Side-chain swaps in a minibinder against a bacterial CENP-V/GFA domain-containing protein

Target sequence: MKLSGSCLCGKVQITIPDISQEITVCHCHMCQKFFGSPFLSLQELASDQFTLKGEESVHRYSSSPWAERGFCKNCGSSLFYHALEGGYFFPAGLFEKITGTITEEICYDNKPDFYQLNNNAKKFTEEEFLTHLFKE

Starting binder sequence: GSPVEVDLDELMAELEREINDLLRRRASLKEAAKLFIKFLKKFGKIGEKYPSRVDMEKAQAYFAAFLRKMKALRKALQ

Predicted starting complex, target first:
Amino acid sequence: MKLSGSCLCGKVQITIPDISQEITVCHCHMCQKFFGSPFLSLQELASDQFTLKGEESVHRYSSSPWAERGFCKNCGSSLFYHALEGGYFFPAGLFEKITGTITEEICYDNKPDFYQLNNNAKKFTEEEFLTHLFKE
Amino acid sequence: GSPVEVDLDELMAELEREINDLLRRRASLKEAAKLFIKFLKKFGKIGEKYPSRVDMEKAQAYFAAFLRKMKALRKALQ
């Protein structure tokens, strides 16, 4: 399924030729601060699995020892989380015609009480998720 | 957060000692996972306080080394 998305002002455009439409929600505190909400993420993509136009408008912030986060310098749109030893995670909301649903919530023990997401997704605490990552 | 800055060289030395201990005891993968999570949390504290661009680049290099060491430990204990 091909997806096309952009930042609010259109200076950064992202094309994904093929991706599973499953959405993972991260409730961790860094995602909440960076996105202003829980992070409703598309599945992880390697650098050769998407095209980004407008790189000159992208600012990359080294947010942790394991990751950087990108945003548009012109409009401030949050663009991605990039695991430095892995791939890119894009907010589903940047893209047109998303047909998938939330299938997983991670860092659920970090979720604040002021919202709920109505779904039947599997819910993992931060420790449960990190333990699975280690064993994979 | 912690009031004490993390010494990255000492952090990695501590990791090596704990990895060697787990290997010597022929510990379980569950124990290795606990070590992984313990050190992930230690690295996470670096990101909580005044991260400078210089400090974060060094921390990112050491984190990559940490991941390599944990993958090797996982293979050795399988």

The site on this CENP-V/GFA domain-containing protein has two main parts: a helical stretch carrying L130, T131 and F134, and the P65–W66 loop, with S62, S64, L84 and E85 nearby. The 78-residue binder meets them with helices 2 and 3. All structures and binding effects here are computed, not measured. Each step is compared with the reference, the best design so far, which is initially the starting binder.

1. We swap F to I at position 63 and M to E at position 70, both in helix 3. F63 rests on target P65 and W66, and M70 on target F134. So edited, the binder is predicted to bind far less strongly. No reliable pose emerges. Losing hydrophobic cover on both parts of the site is a plausible cause, though the swaps cannot be separated.

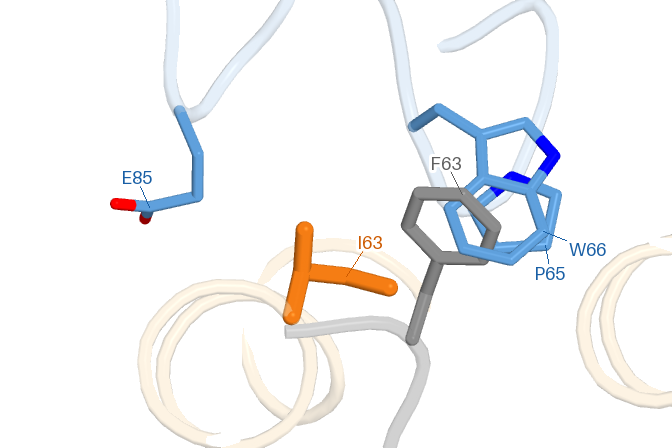
F to I at position 63 near target P65, W66 and E85, with the old side chain gray, the new one orange and target residues blue. Throughout, dashed lines are the polar contacts of just the one model drawn; only those that persist from model to model count as bonds in the text.

2. The swap is K to R at position 41, in helix 2, where lysine makes no lasting target contact. Predicted affinity moves upward, and this becomes the reference. R41 grazes target E126 and E127, and binder L40 gains contact with target W66. The broad, positive guanidinium group probably reaches this acidic patch more readily.

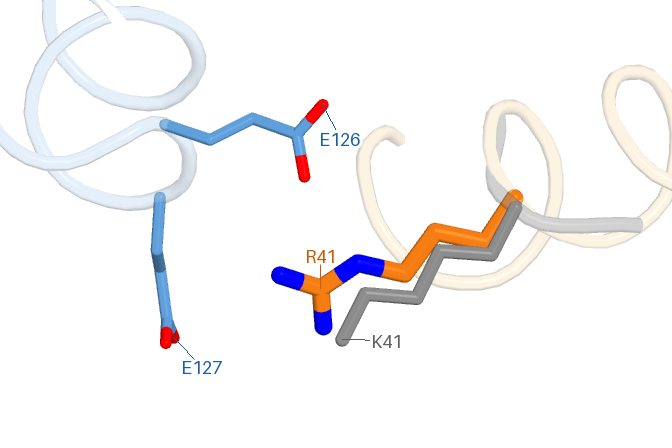
K to R at position 41, with target E126 and E127.

3. Next come R to N at position 41 and M to Q at position 56. R41 skims those glutamates, while M56 in helix 3 lies against target S62, S64 and P65. Bearing both swaps, the binder has about the same predicted strength, so the reference stays. N41 makes no steady contact, Q56 keeps only S62, and binder Q60 loses its hydrogen bond to the target S64 backbone. The contacts do not explain why this costs so little.

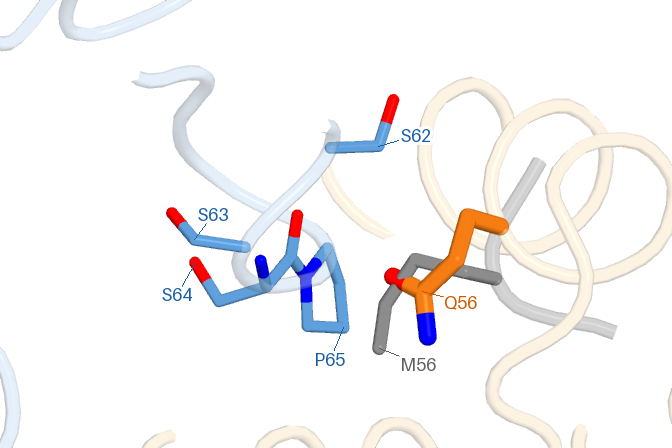
M to Q at position 56, with target S62 through P65.

4. We swap I to V at position 37, where helix 2 meets target L130 and T131. With this edit, the binder is expected to bind less strongly. Valine keeps both partners, but binder L40 loses target W66. Removing a methyl group may loosen the packing along this helix.

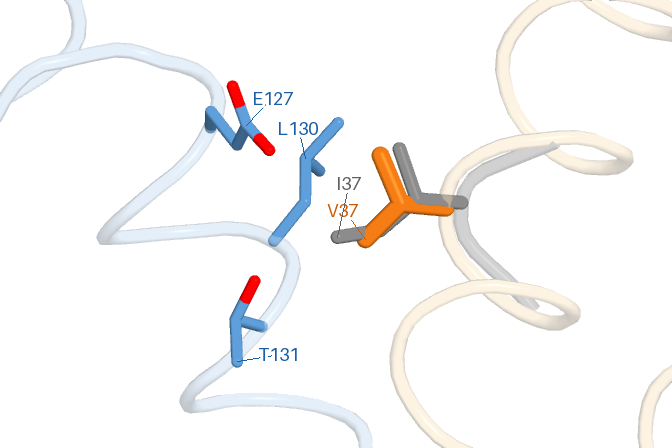
I to V at position 37, with target E127, L130 and T131.

5. The swap is M to W at position 70, where methionine lies against target F134. Computed affinity moves downward. Tryptophan still touches F134, but binder A32, A33 and R74 all stop packing against that ring. The rigid indole seems to disrupt a pocket that flexible methionine completes.

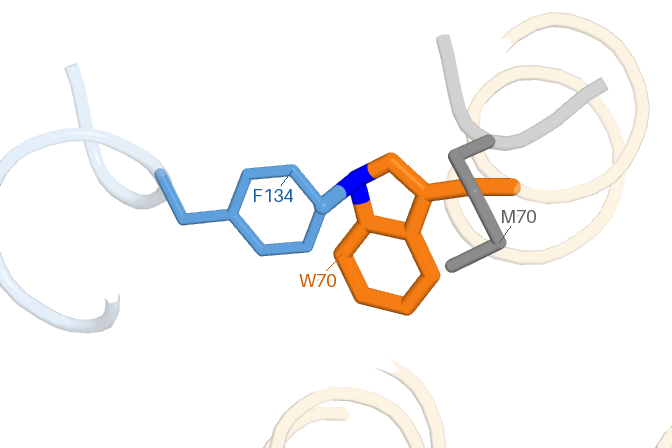
M to W at position 70, beside target F134.

6. Helix 2 takes F to H at position 36 and F to K at position 43. These rings contact target F134 and P65, respectively. Carrying the pair, the binder is predicted to bind far less strongly. It cannot be placed with confidence. Polar side chains probably suit these nonpolar surfaces poorly, although either swap could dominate.

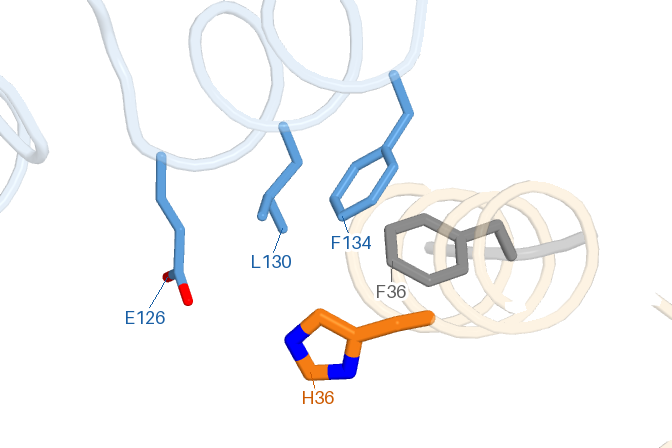
F to H at position 36, with target E126, L130 and F134.

7. We swap Q to R at position 60, in helix 3. Glutamine hydrogen-bonds to the target S64 backbone and touches target P65 and L84. So edited, the binder is predicted to bind more strongly and becomes the reference. Arginine keeps L84 and trades the other contacts for a hydrogen bond to target S62 and a salt bridge with target E68. Its reach and charge likely account for the gain.

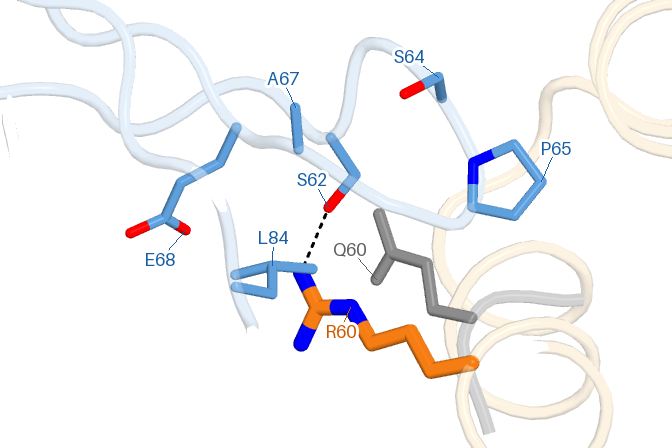
Q to R at position 60, with target S62, S64, P65, E68 and L84.

8. This step combines L to Q at position 29 and M to Y at position 56. L29 in helix 2 brushes target F134 and K135, and M56 covers target S62, S64 and P65. Modelled affinity falls. Q29 brushes only F134, and Y56 keeps methionine's partners, but binder L40 loses target W66 and binder R60 loses its bond to S62. Tyrosine's bulk may displace its neighbours, though Q29 could contribute.

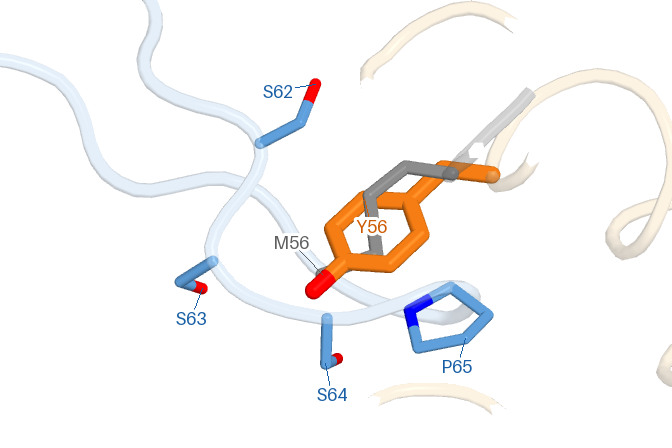
M to Y at position 56, with target S62 through P65.

9. We swap R to K at position 41 and M to L at position 56. In the current reference, R41 forms a salt bridge with target E126, and M56 lies on target S62, S64 and P65. Bearing these swaps, the binder is expected to bind less strongly. Leucine keeps those partners, but lysine loses the bridge and binder R60 loses its bond to S62. Either polar loss could matter.

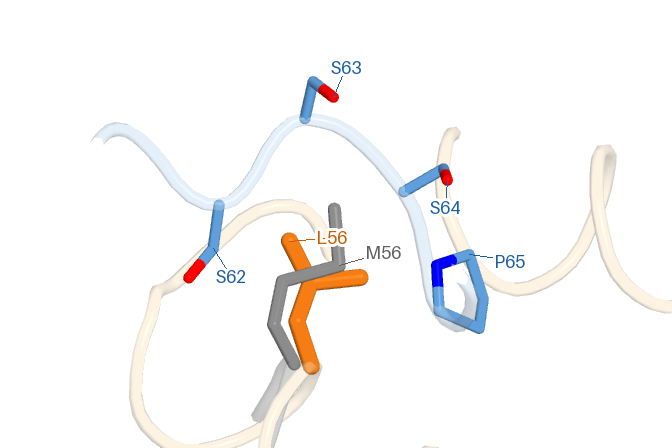
M to L at position 56, with target S62 through P65.

10. The swaps are K to E at position 30, in helix 2, and R to Q at position 53, in helix 3. Neither old residue holds a target contact. With both edits, the binder is predicted to bind more strongly and becomes the reference. E30 forms a salt bridge with target K135. Q53 lies against target Y61 and S62, hydrogen-bonding to the serine's backbone and side chain. Charge matching plausibly helps, but this step isolates neither swap.

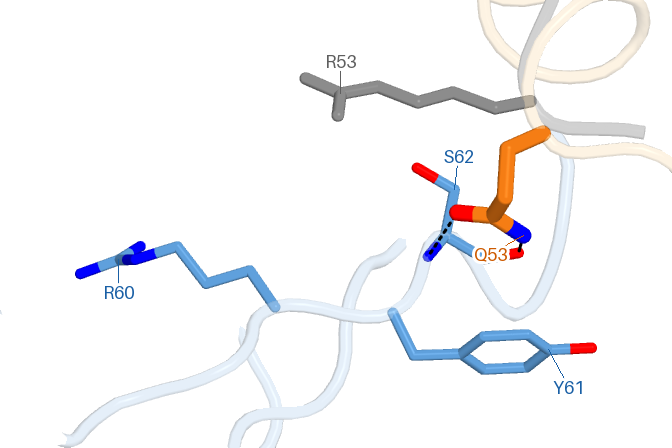
R to Q at position 53, with the target's R60, Y61 and S62.

11. We swap F to L at position 36, whose ring meets target F134. Predicted affinity moves downward. Leucine still touches F134, while binder R74 loses its packing against target K135. Hydrophobicity alone appears insufficient, and the flat phenyl ring probably fits better.

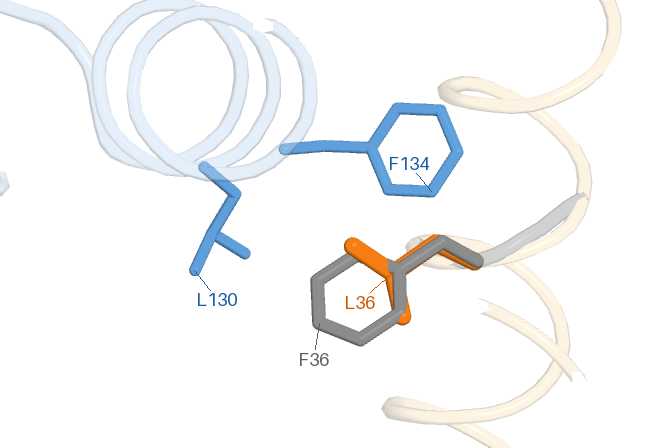
F to L at position 36, with target L130 and F134.

12. Next are R to M at position 41 and F to V at position 43. R41 pairs with target E126, and F43 rests on target P65. With this pair, the binder has weaker computed binding. M41 only grazes target E126 and L130, while V43 touches target P65 and W66. The lost charge pair, the lost ring against proline, or both may be responsible.

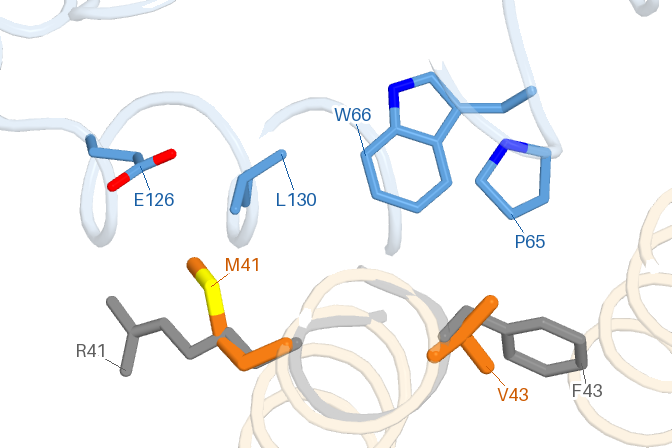
F to V at position 43 and R to M at position 41, with target P65, W66, E126 and L130.

13. We swap A to E at position 33, where helix 2 sits against target T131 and F134. So edited, the binder is predicted to bind less strongly. E33 keeps both contacts and forms a salt bridge with target K135, whose backbone gains a hydrogen bond from binder R74. However, binder E30 loses its own bridge to K135. The swap seems merely to exchange bridges while crowding a charge against F134.

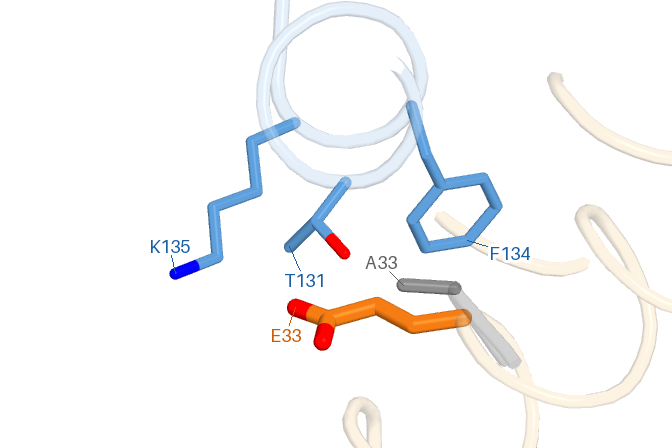
A to E at position 33, with target T131, F134 and K135.

14. The swap is Q to E at position 53, where glutamine touches target Y61 and hydrogen-bonds to target S62. Predicted affinity hardly moves, and the reference keeps glutamine. E53 has no persistent contact, while binder R60 gains packing on target P65. The Q53 contacts therefore look dispensable, suggesting that step 10 owed more to E30 or to removing arginine.

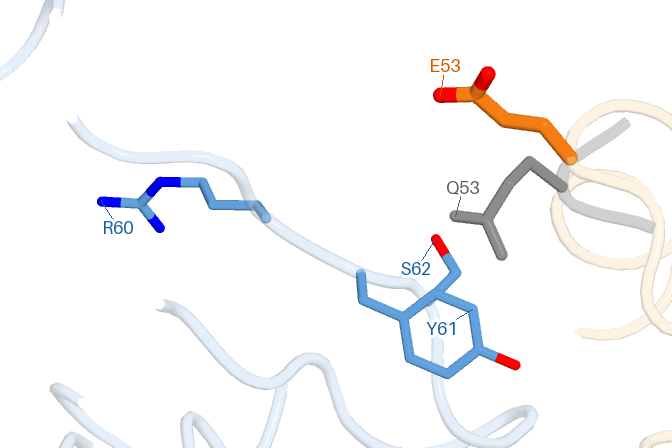
Q to E at position 53, with the target's R60, Y61 and S62.

15. We swap M to G at position 70, where methionine contacts target F134. Bearing glycine, the binder is expected to bind less strongly. G70 scarcely reaches F134, although binder I37 gains contact with target T131. Glycine probably leaves the ring poorly covered and may also destabilize helix 3.

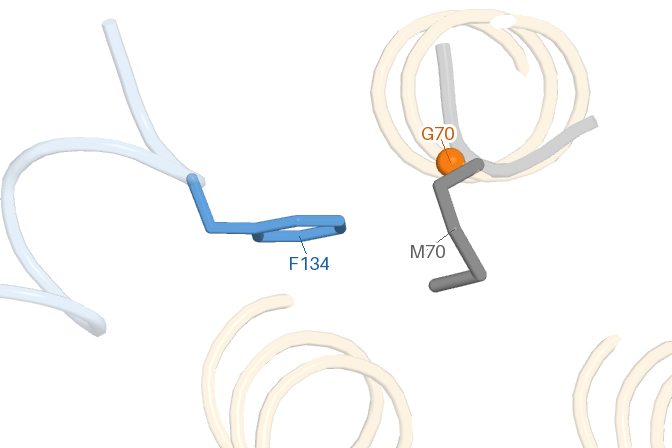
M to G at position 70, beside target F134.

16. Helix 3 takes E to K at position 57 and R to Q at position 60. E57 has no stable target contact, and binder R60 now touches only target L84. With these edits, the binder is predicted to bind more strongly and becomes the reference. K57 brushes target S62, while Q60 hydrogen-bonds to the backbone of target S64 and A67 and packs against target P65 and L84. Arginine had already lost its polar contacts from step 7, so glutamine may suit this background better, though the charge reversal at 57 could also contribute.

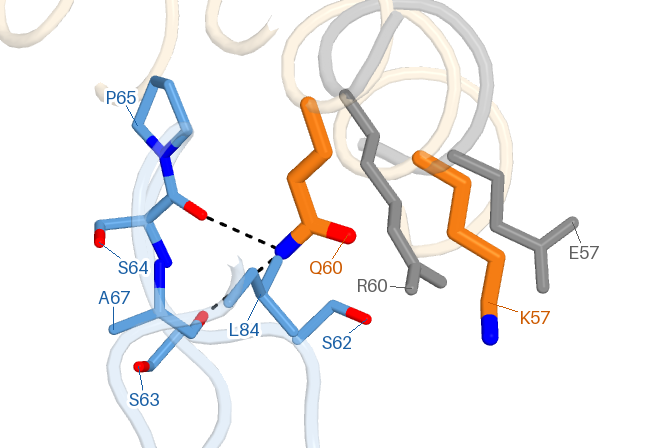
R to Q at position 60 and E to K at position 57, with target S62, S64, P65, A67 and L84.

The best design overall comes from step 16. It carries E30, R41, Q53 and K57, with position 60 back at its starting glutamine. Its interface is confidently modelled, and its predicted binding is far better than that of the start.

Final binder sequence: GSPVEVDLDELMAELEREINDLLRRRASLEEAAKLFIKFLRKFGKIGEKYPSQVDMKKAQAYFAAFLRKMKALRKALQ

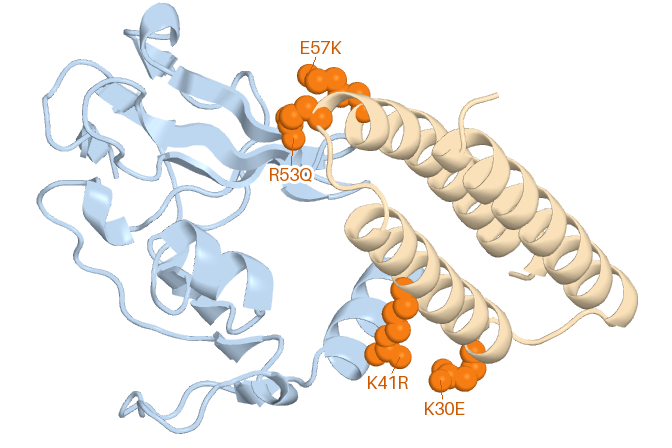
The final complex, with the target pale blue, the binder pale orange and side chains that differ from the start as orange spheres.

The predictions favor a closely fitted nonpolar core over both parts of the site. Around target F134, the binder presents small A32 and A33, aromatic F36 and flexible M70, with R74 bonding to the nearby target backbone. Binder I37 and L40 cover target L130, and isoleucine is preferred to valine at 37. Binder F43 and F63 lay their rings against target P65, alongside M56, though these three positions were changed only in paired swaps.

At the rim, the favored binder has glutamate at 30 for target K135 and arginine at 41 for target E126, although asparagine at 41 is tolerated in one pairing. Position 60 suits a hydrogen-bond donor, arginine in one background and glutamine alongside K57 in another, while 53 accepts glutamine or glutamate. The predictions argue against putting charge into the core, replacing its phenyl rings, using tryptophan or glycine at 70, or adding an acid at 33 that competes for a target lysine already paired.